Side-chain substitutions in a minibinder against a putative pterin-4-alpha-carbinolamine dehydratase

The target is a putative pterin-4-alpha-carbinolamine dehydratase from Actinomycetota.

Target sequence: MTESSTPDPQRTLSNDEIAQQDLPGWARLAGGLFARFETGDFQTGLELVSAFGAAAEEAGHHPDLVLTYPALEVKLVSHDVGGITSRDIQLAQAFNGLAKVHSVSAAPAALAEVELALDTPDHEKIAPFWAAVLDYEQDGDELVDPSGRGPTMWFQKRDSEDAEASQRFHLDVWVSPDVAQDRISAATAAGGTVVDESQAPSFVVLADADGNKACICTSLDRAGTGS

Starting minibinder sequence: GSPSIEASIVDDNTVRVKVGDKVVDLDASRPVTVTVRLDGVVVVVSARRTNLDEDAEDVEFLLLFIIIDNGQITFREATLKQKKQ

Modelled complex:
């Protein structure tokens, strides 16, 4: 007998598996699976929130929702296992159907998520300080905002003897893979330089005119997901 | 296991949805969402009239059925179209 093709709702999906799902309008960013629905006015947004809420309550799986006058932003993640599961995928697909009934388009190019990266020779020595300053909680090797509003902080191992490094903090700007090249092109047109693209499409390192670096990041070509 | 789902046009702004033995009439002149509960299964029904021009010769509706059974979600989409007279 062949095993059922019913997906395991507790299994985290890899970024490659997520990229292969039929999810127009959604982007896998650092913290989860995101969409921006351009509702155009607040009443349309309220109606869509109500429809999304009905589906989520009956499914027993819930999004984060941010409703503003022009748009409804949605985040899905399976907190119990720390990653993206079939529960997130199925609900995202249901939300796409509901948005279609409500005549609402998605704007994946407008999605971005920022993280903070800090170079350190030993994150265990400094993480308690940053957790206290930010009032963040430790989640593995990262510091996270329990309210979900502020950027996650992670620590990048660097030897303390690197005297050349003038920048210890940098931003990781996660975007949809479909937008990454346009974002890089806009940055270079605005005076930036591509410093390192050897890890594309996972990330590209840019610098401003003063040499301050930032990374444009996507979910593509990354080993593993979740944890 | 999925319940039977049938849909028909009642009038220019109203669709009738039958889910198992339950029947609901929906005013779909604007997007509408209702929840139909059966024994152990829930169907969330969403509908909208897609052709709002009062002079149009046809009425057309887009429907979505979100079927939720023991945490599993499946979807069905339907388009209903009928000449106004």
């Amino acid at each position: 007998m062949t095993e059922s093709s019913t997906p395991d709702p507790q299994r985290t999906l890899s970024n490659d598996e997520i990229a292969q799902q039929d999810l127009p309008g959604w982007a896998r960013l650092a913290g989860g699976l995101f969409a921006r629905f351009e509702t155009g006015d607040f009443q349309t947004g309220l109606e869509l929130v109500s429809a999304f809420g009905a589906a989520a309550e009956e499914a027993g799986h819930h999004p984060d929702l941010v409703l503003t006058y022009p748009a409804l932003e949605v985040k899905l993640v399976s907190h119990d296992v720390g990653g993206i599961t079939s529960r997130d995928i199925q609900l995202a697909q249901a939300f796409n159907g509901l948005a279609k009934v409500h005549s609402v388009s998605a704007a994946p190019a407008a999605l971005a998520e920022v993280e903070l990266a800090l170079d350190t020779p030993d994150h265990e020595k400094i993480a308690p300080f940053w957790a206290a300053v930010l009032d963040y909680e430790q989640d593995g090797d990262e510091l996270v905002d329990p309210s979900g509003r502020g950027p996650t902080m992670w620590f990048q191992k660097r030897d303390s003897e690197d005297a050349e490094a003038s920048q210890r903090f940098h931003l990781d700007v996660w975007v949809s893979p479909d937008v990454a090249q346009d974002r890089i092109s806009a940055a270079t047109a605005a005076g930036g330089t591509v410093v390192d693209e050897s890890q594309a499409p996972s990330f590209v390192v840019l610098a401003d005119a003063d040499g301050n670096k930032a990374c444009i990041c996507t979910s593509l070509d990354r080993a593993g997901t979740g944890s | 296991g999925s319940p039977s789902i049938e849909a028909s046009i009642v009038d220019d702004n109203t669709v009738r949805v039958k889910v198992g033995d339950k029947v609901v009439d929906l005013d779909a002149s604007r997007p509408v969402t209702v929840t139909v509960r059966l024994d152990g299964v829930v169907v969330v029904v969403s509908a909208r009239r897609t052709n709002l021009d009062e002079d149009a010769e046809d009425v057309e509706f887009l429907l979505l059925f979100i079927i939720i059974d023991n945490g599993q979600i499946t979807f069905r989409e339907a388009t209903l179209k009928q000449k106004k007279q």

Every structure and every effect on binding described here is a computational prediction, not a measurement.

Round 1 makes the substitution L62D in the starting design, which serves as the template until a better variant replaces it. In comparison to the template, the binder carrying L62D shows a predicted loss of affinity. The binder's L62, on strand 6, rests against the target's K100 and V101, whereas aspartate only grazes V101. Nearby, the binder's S46 leaves V101 and its R48 loses a hydrogen bond to the K100 backbone. A short, charged side chain seems a poor replacement for leucine's nonpolar surface, even beside a lysine. L62 stays.

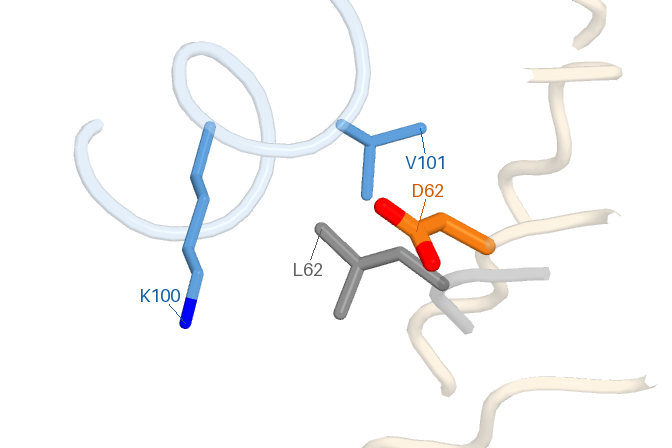
L62D beside target K100 and V101, with the old side chain in gray, the new one in orange and target residues in blue. Each close-up shows one of several predicted models, with close polar atoms joined by dashes; some don't hold up in repeat predictions, and the text doesn't count them.

Round 2 introduces T35V on strand 4. This variant is predicted to engage the target more strongly than the template does. Both side chains lie against the target's E58, and the only contact to change is a loss, between the binder's I73 and the target's L91, so the contacts alone do not explain the gain. Valine has a methyl group where threonine has a hydroxyl, which may better suit the methylene groups of the glutamate. The variant becomes the template.

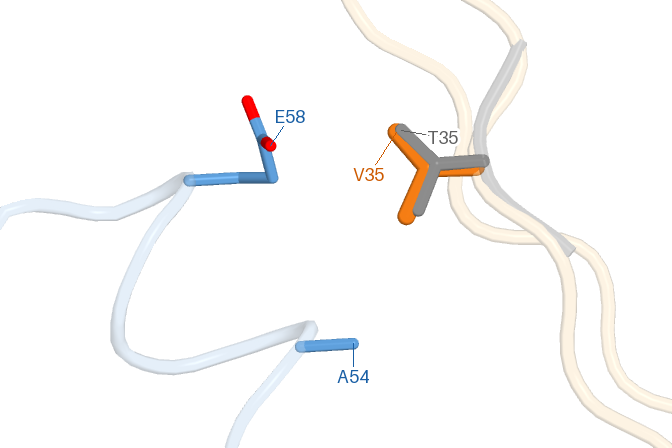
T35V with target residues A54 and E58.

Round 3 tries V35N. The variant's computed binding underperforms that of the template. Asparagine forms a hydrogen bond to the target's E58 in place of valine's nonpolar contact. An amide must shed water to enter an interface, and the new bond probably does not repay that cost. Since valine also ranks above threonine, the position appears to prefer a nonpolar group. V35 is retained.

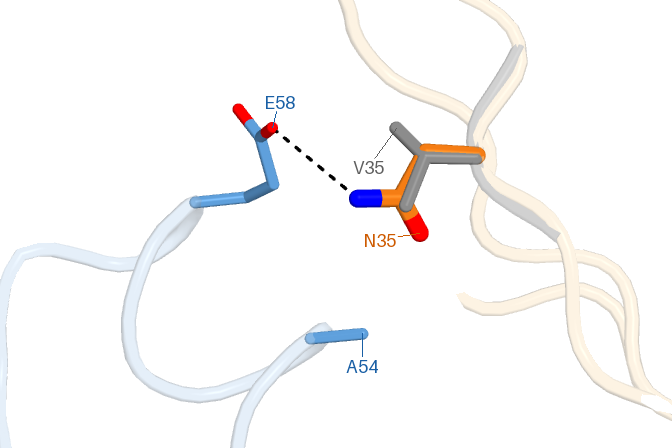
V35N with target residues A54 and E58.

Round 4 pairs V42S with S46A, both on strand 5. Together they are expected to leave the binder holding the target more tightly. Serine at position 42 stays against the target's E58 and adds a hydrogen bond to it, while alanine at position 46 meets the target's V101 without serine's hydroxyl. The binder's I73 also regains the target's L91. Each substitution plausibly matches its partner's polarity better, but neither can be credited alone. Both enter the template.

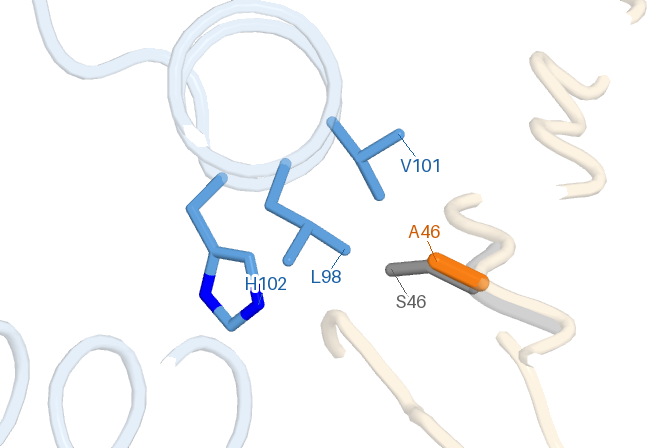
S46A with target residues L98, V101 and H102.

Round 5 combines P31A, in a loop, with Q72I, on strand 7. Upon these substitutions, the complex is predicted to form about as readily as with the template. Alanine keeps proline's contact with the target's H102 and also reaches V101. Isoleucine cannot make glutamine's hydrogen bond to the target's Q90, and it only brushes that residue and T6. Gains and losses may cancel, or each may be small. The template is unchanged.

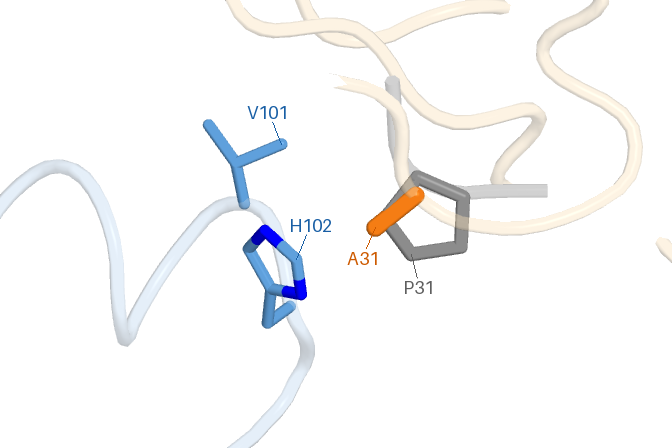
P31A with target residues V101 and H102.

Round 6 makes D55E in a loop and D69K on strand 6. For this variant, the modelled interface binds much as the template's does. Neither position has a lasting contact with the target before or after, which probably explains why even a charge reversal passes with little effect. Neither substitution is kept.

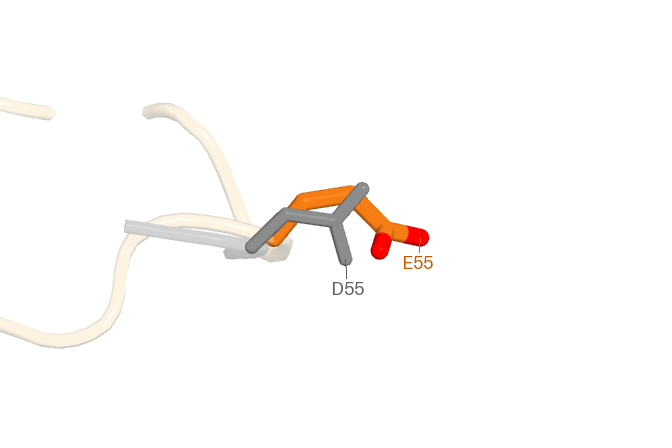
D55E, with no target residue near enough to be drawn.

Round 7 tests R48N, on strand 5, with Q72M. Relative to the template, the binder carrying both shows essentially no change in predicted affinity. Asparagine preserves arginine's contact with the target's V101, including the hydrogen bond to its backbone, but loses the bond to S103. Methionine gives up the bond to the target's Q90 and lies along its loop residues T6 and P7. The lost bonds appear dispensable or replaceable in this combination. The template stands.

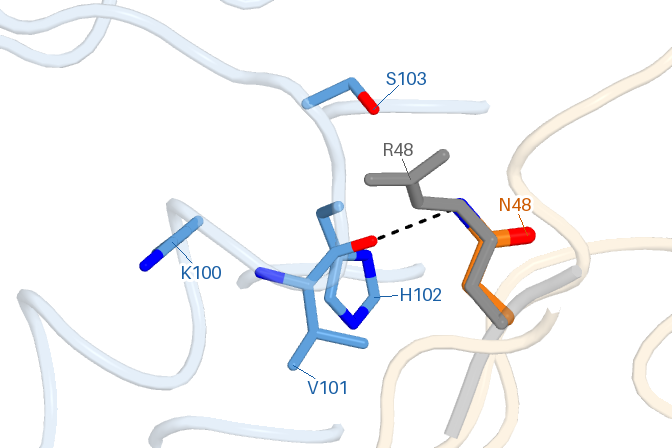
R48N with target residues K100, V101, H102 and S103.

Round 8 brings together P31N and V35R. The variant is computed to engage the target far less strongly than the template does. Asparagine still touches the target's H102, and arginine reaches the target's A54 and forms a salt bridge with E58, while the binder's I68 loses the target's A59. A bulky, charged residue at position 35 may disturb neighbouring packing by more than its salt bridge returns, and removing proline may loosen the loop. The two effects cannot be separated, and both substitutions are dropped.

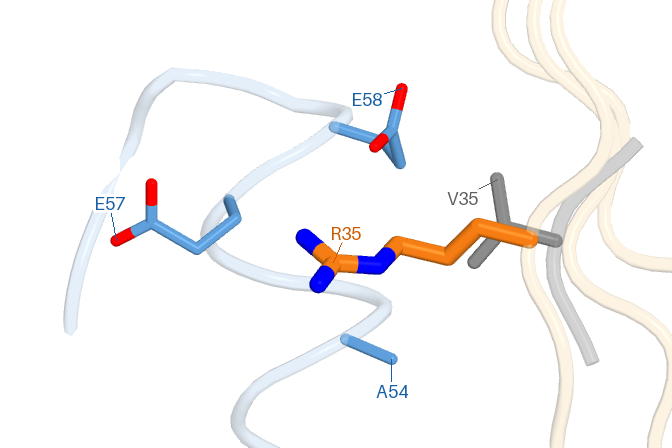
V35R with target residues A54, E57 and E58.

Round 9 joins V35I to I73A, on strand 7. In predicted binding, the variant falls short of the template. Isoleucine at position 35 keeps the target's E58 and adds A54. Alanine at position 73 retains the backbone hydrogen bond to the target's Q90 but gives up side-chain contact with A59, Q90 and L91. That lost packing is the likelier cause, although V35I is not tested alone. The template keeps V35 and I73.

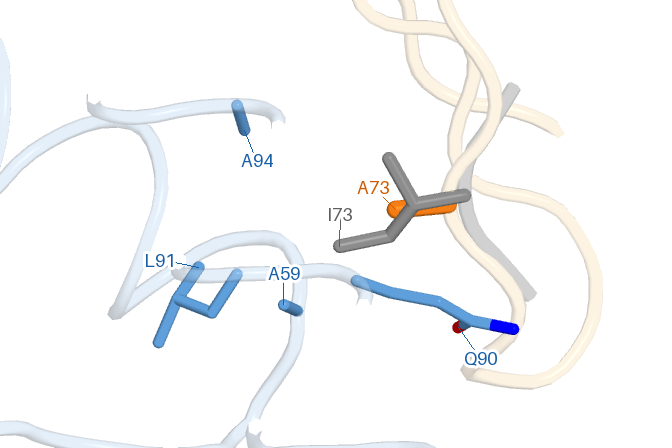
I73A with target residues A59, Q90, L91 and A94.

Round 10 introduces A46T with F75T, on strand 7. The pair is expected to leave the binder attached about as tightly as the template. Threonine at position 46 reaches the target's L98 as well as V101, and the binder's V44 picks up the target's A54. At position 75, phenylalanine covers the target's Q93 and A94, whereas threonine scarcely reaches A94. Contact gained in one place may offset contact lost in another. Neither change is carried forward.

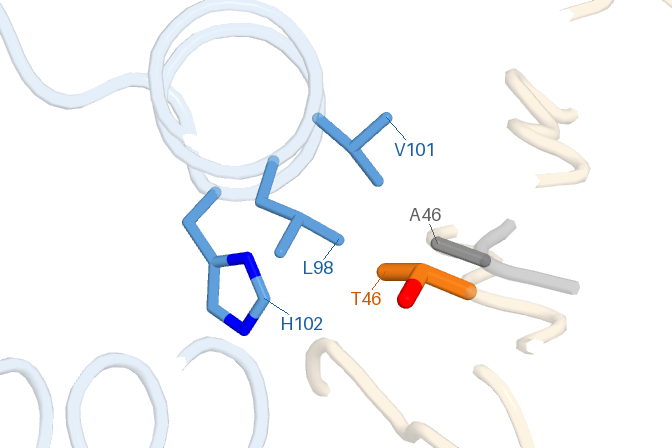
A46T with target residues L98, V101 and H102.

Round 11 makes A47G on strand 5 and T74S on strand 7. With these substitutions, the complex is predicted to form far less readily. In the template, A47 only skims the target's V101 and T74 has no stable partner on the target. The variant cannot be placed reliably, so contacts offer no explanation. Glycine and serine favor strands less than the residues they replace, and the binder's own sheet may suffer. The template is retained.

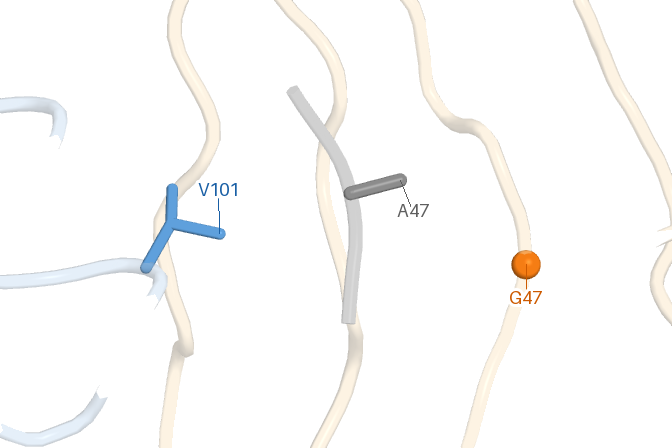
A47G near target V101, with the variant laid onto the template's pose.

Round 12 tries R30E, in a loop. For this variant, the interface is computed to bind about as well as the template's. Arginine forms a salt bridge with the target's E47, and glutamate makes no persistent contact at all. The bridge therefore seems to contribute little, as is common when water competes for both charges. R30 remains.

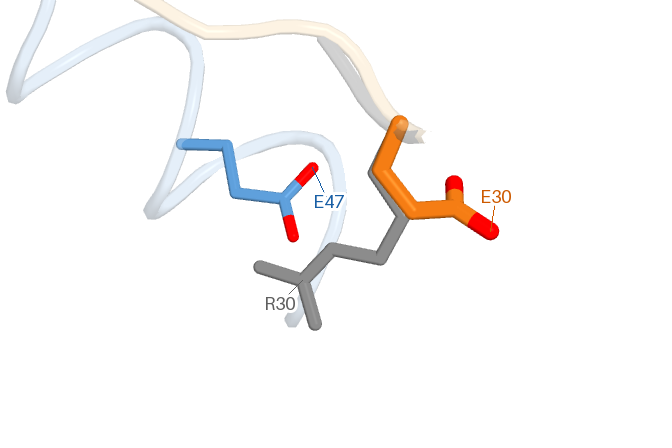
R30E with target residue E47.

Round 13 combines L64D, on strand 6, with E77R, on strand 7. Compared with the template, the binder carrying them shows lower predicted affinity. Leucine spans the target's G97, L98 and V101, of which aspartate retains only G97. Arginine replaces a salt bridge to the target's K100 with a positive charge close to that lysine. Lost nonpolar contact and electrostatic repulsion are both plausible causes, and the pair is set aside.

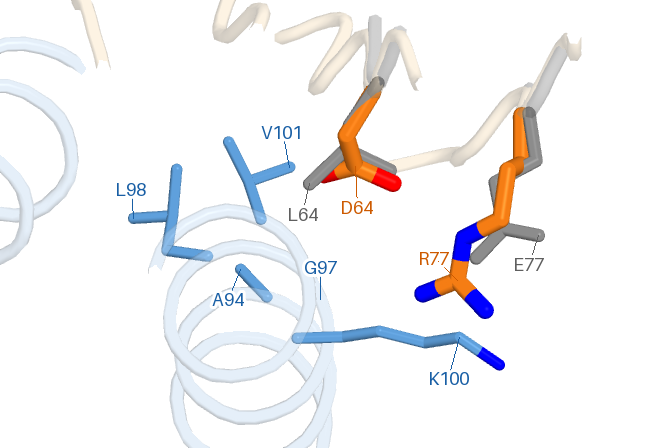
L64D and E77R with target residues A94, G97, L98, K100 and V101.

Round 14 pairs A46M with F75Y. The modelled variant engages the target far less strongly than the template does. Methionine extends beyond the target's V101 to L98 and H102, yet tyrosine loses A94 and hardly meets Q93, and the binder's T33 parts from the target's A51. One reading is that added bulk, at either position or both, keeps the sheet from settling against the target's helices. The template does not change.

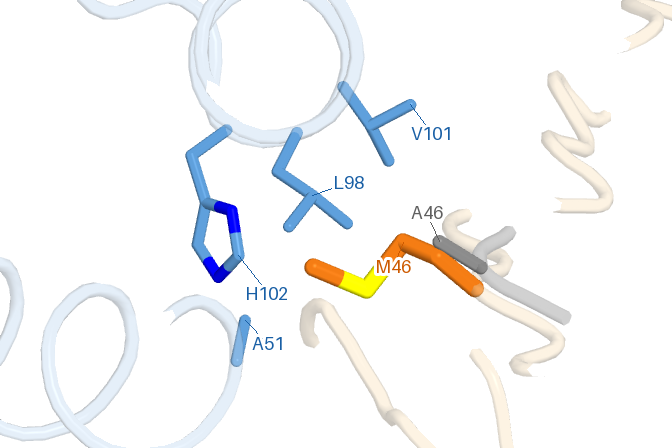
A46M with target residues A51, L98, V101 and H102.

Round 15 makes F75L and A78V, both on strand 7. The variant's predicted binding outperforms that of the template. Leucine lies against the target's Q93 and A94 just as phenylalanine does, and position 78 has no regular contact in either form, so the contacts do not account for the gain. Leucine may fit the helix surface more comfortably, and valine, a good strand former, may steady the sheet. Both pass into the template.

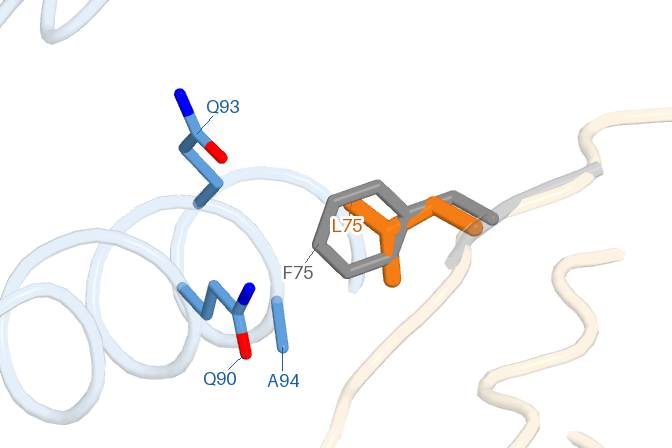
F75L with target residues Q90, Q93 and A94.

Round 16 tests two loop substitutions, G40D and L52Y. They are expected to leave the binder gripping the target about as tightly as before. Neither the old nor the new residues touch the target consistently, so the added charge and aromatic ring probably lie outside the interface. The template stays as it is.

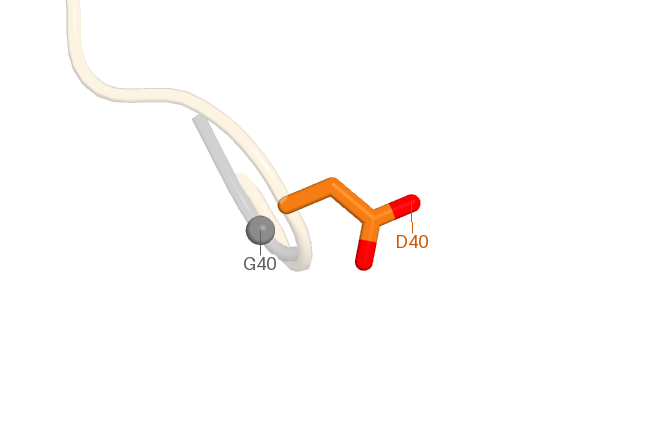
G40D, with no target residue near enough to be drawn.

Round 17 introduces I73Q and L75Y. Upon this pair of changes, the complex is predicted to form less readily. Glutamine adds a hydrogen bond to the backbone of the target's Q90 but loses L91. Tyrosine keeps the target's Q93 and A94 and bonds to the backbone of Q90 and A94, while the binder's E77 no longer nestles against the target's K100. Helical backbone groups are mostly hydrogen-bonded already, so the new bonds may be poor compensation for lost packing. I73 and L75 are kept.

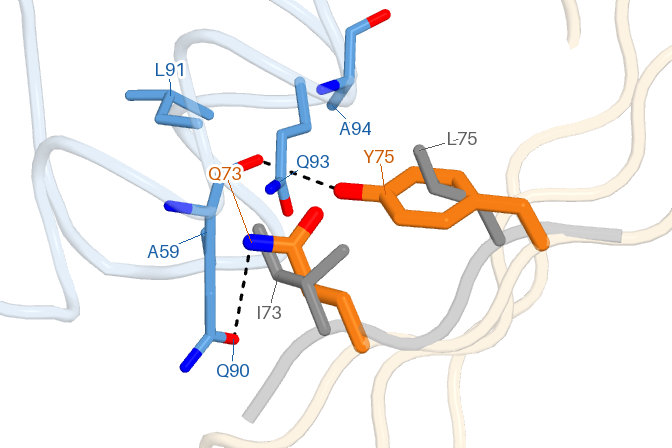
I73Q and L75Y with target residues A59, Q90, L91, Q93 and A94.

Round 18 combines Q72E with L75F. For this variant, the modelled interface binds worse than the template's. Glutamate loses glutamine's hydrogen bond to the target's Q90 and most of its contact with T6 and P7, and the backbone bond from the binder's I73 to Q90 also disappears. Phenylalanine meets the target's Q93 and A94 as leucine does. The result is consistent with a preference for leucine, but the weakened bonding around Q90 could equally explain it. Neither substitution is adopted.

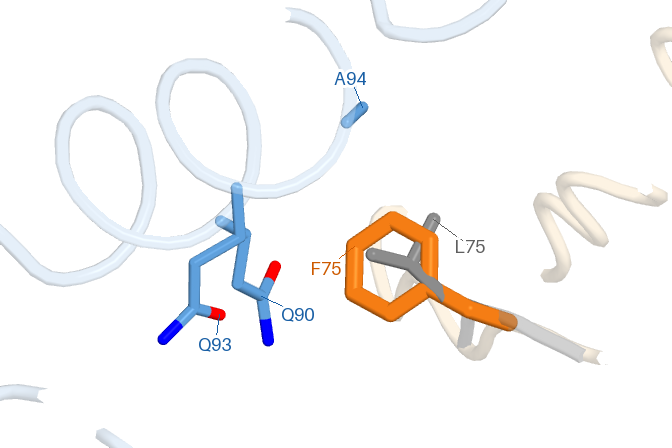
L75F with target residues Q90, Q93 and A94.

The best design overall is the template from round 15. It carries T35V, V42S, S46A, F75L and A78V, has a confidently modelled interface, and is predicted to bind far better than the starting design.

Its sequence: GSPSIEASIVDDNTVRVKVGDKVVDLDASRPVTVVVRLDGVSVVVAARRTNLDEDAEDVEFLLLFIIIDNGQITLREVTLKQKKQ

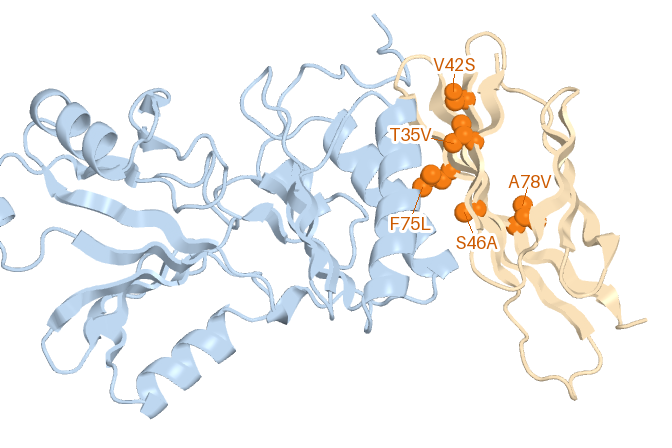
The whole final complex, with the target in pale blue, the binder in pale orange and the side chains that differ from the start as orange spheres.

Against this target, the predictions favor a sheet that lays small and medium nonpolar side chains across the helices. The binder's L62, L64, I66, I73 and L75 follow the target's helical surface from Q90 to V101, with A46 beside V101, while the binder's V35, V44 and I68 gather around the target's E58 and A59. Leucine at position 62 and valine at position 35 have the most direct support, from single substitutions. The other preferences rest on paired changes or on contacts alone.

The favored design also supplies polar partners: S42 and R37 for the target's E58, E77 for its K100, and Q72 and the backbone of I73 for its Q90. Binder positions 30 and 48 tolerate the changes tried, as does position 72 when the replacement is isoleucine or methionine. The predictions argue against aspartate at positions 62 or 64, polar or charged residues at 35, a small or polar residue at 73, tyrosine at 75 and a positive charge facing the target's K100. They also suggest caution with bulk at position 46 and with glycine in a strand. Above all, they give little reward to a new hydrogen bond or salt bridge that comes at the expense of nonpolar packing.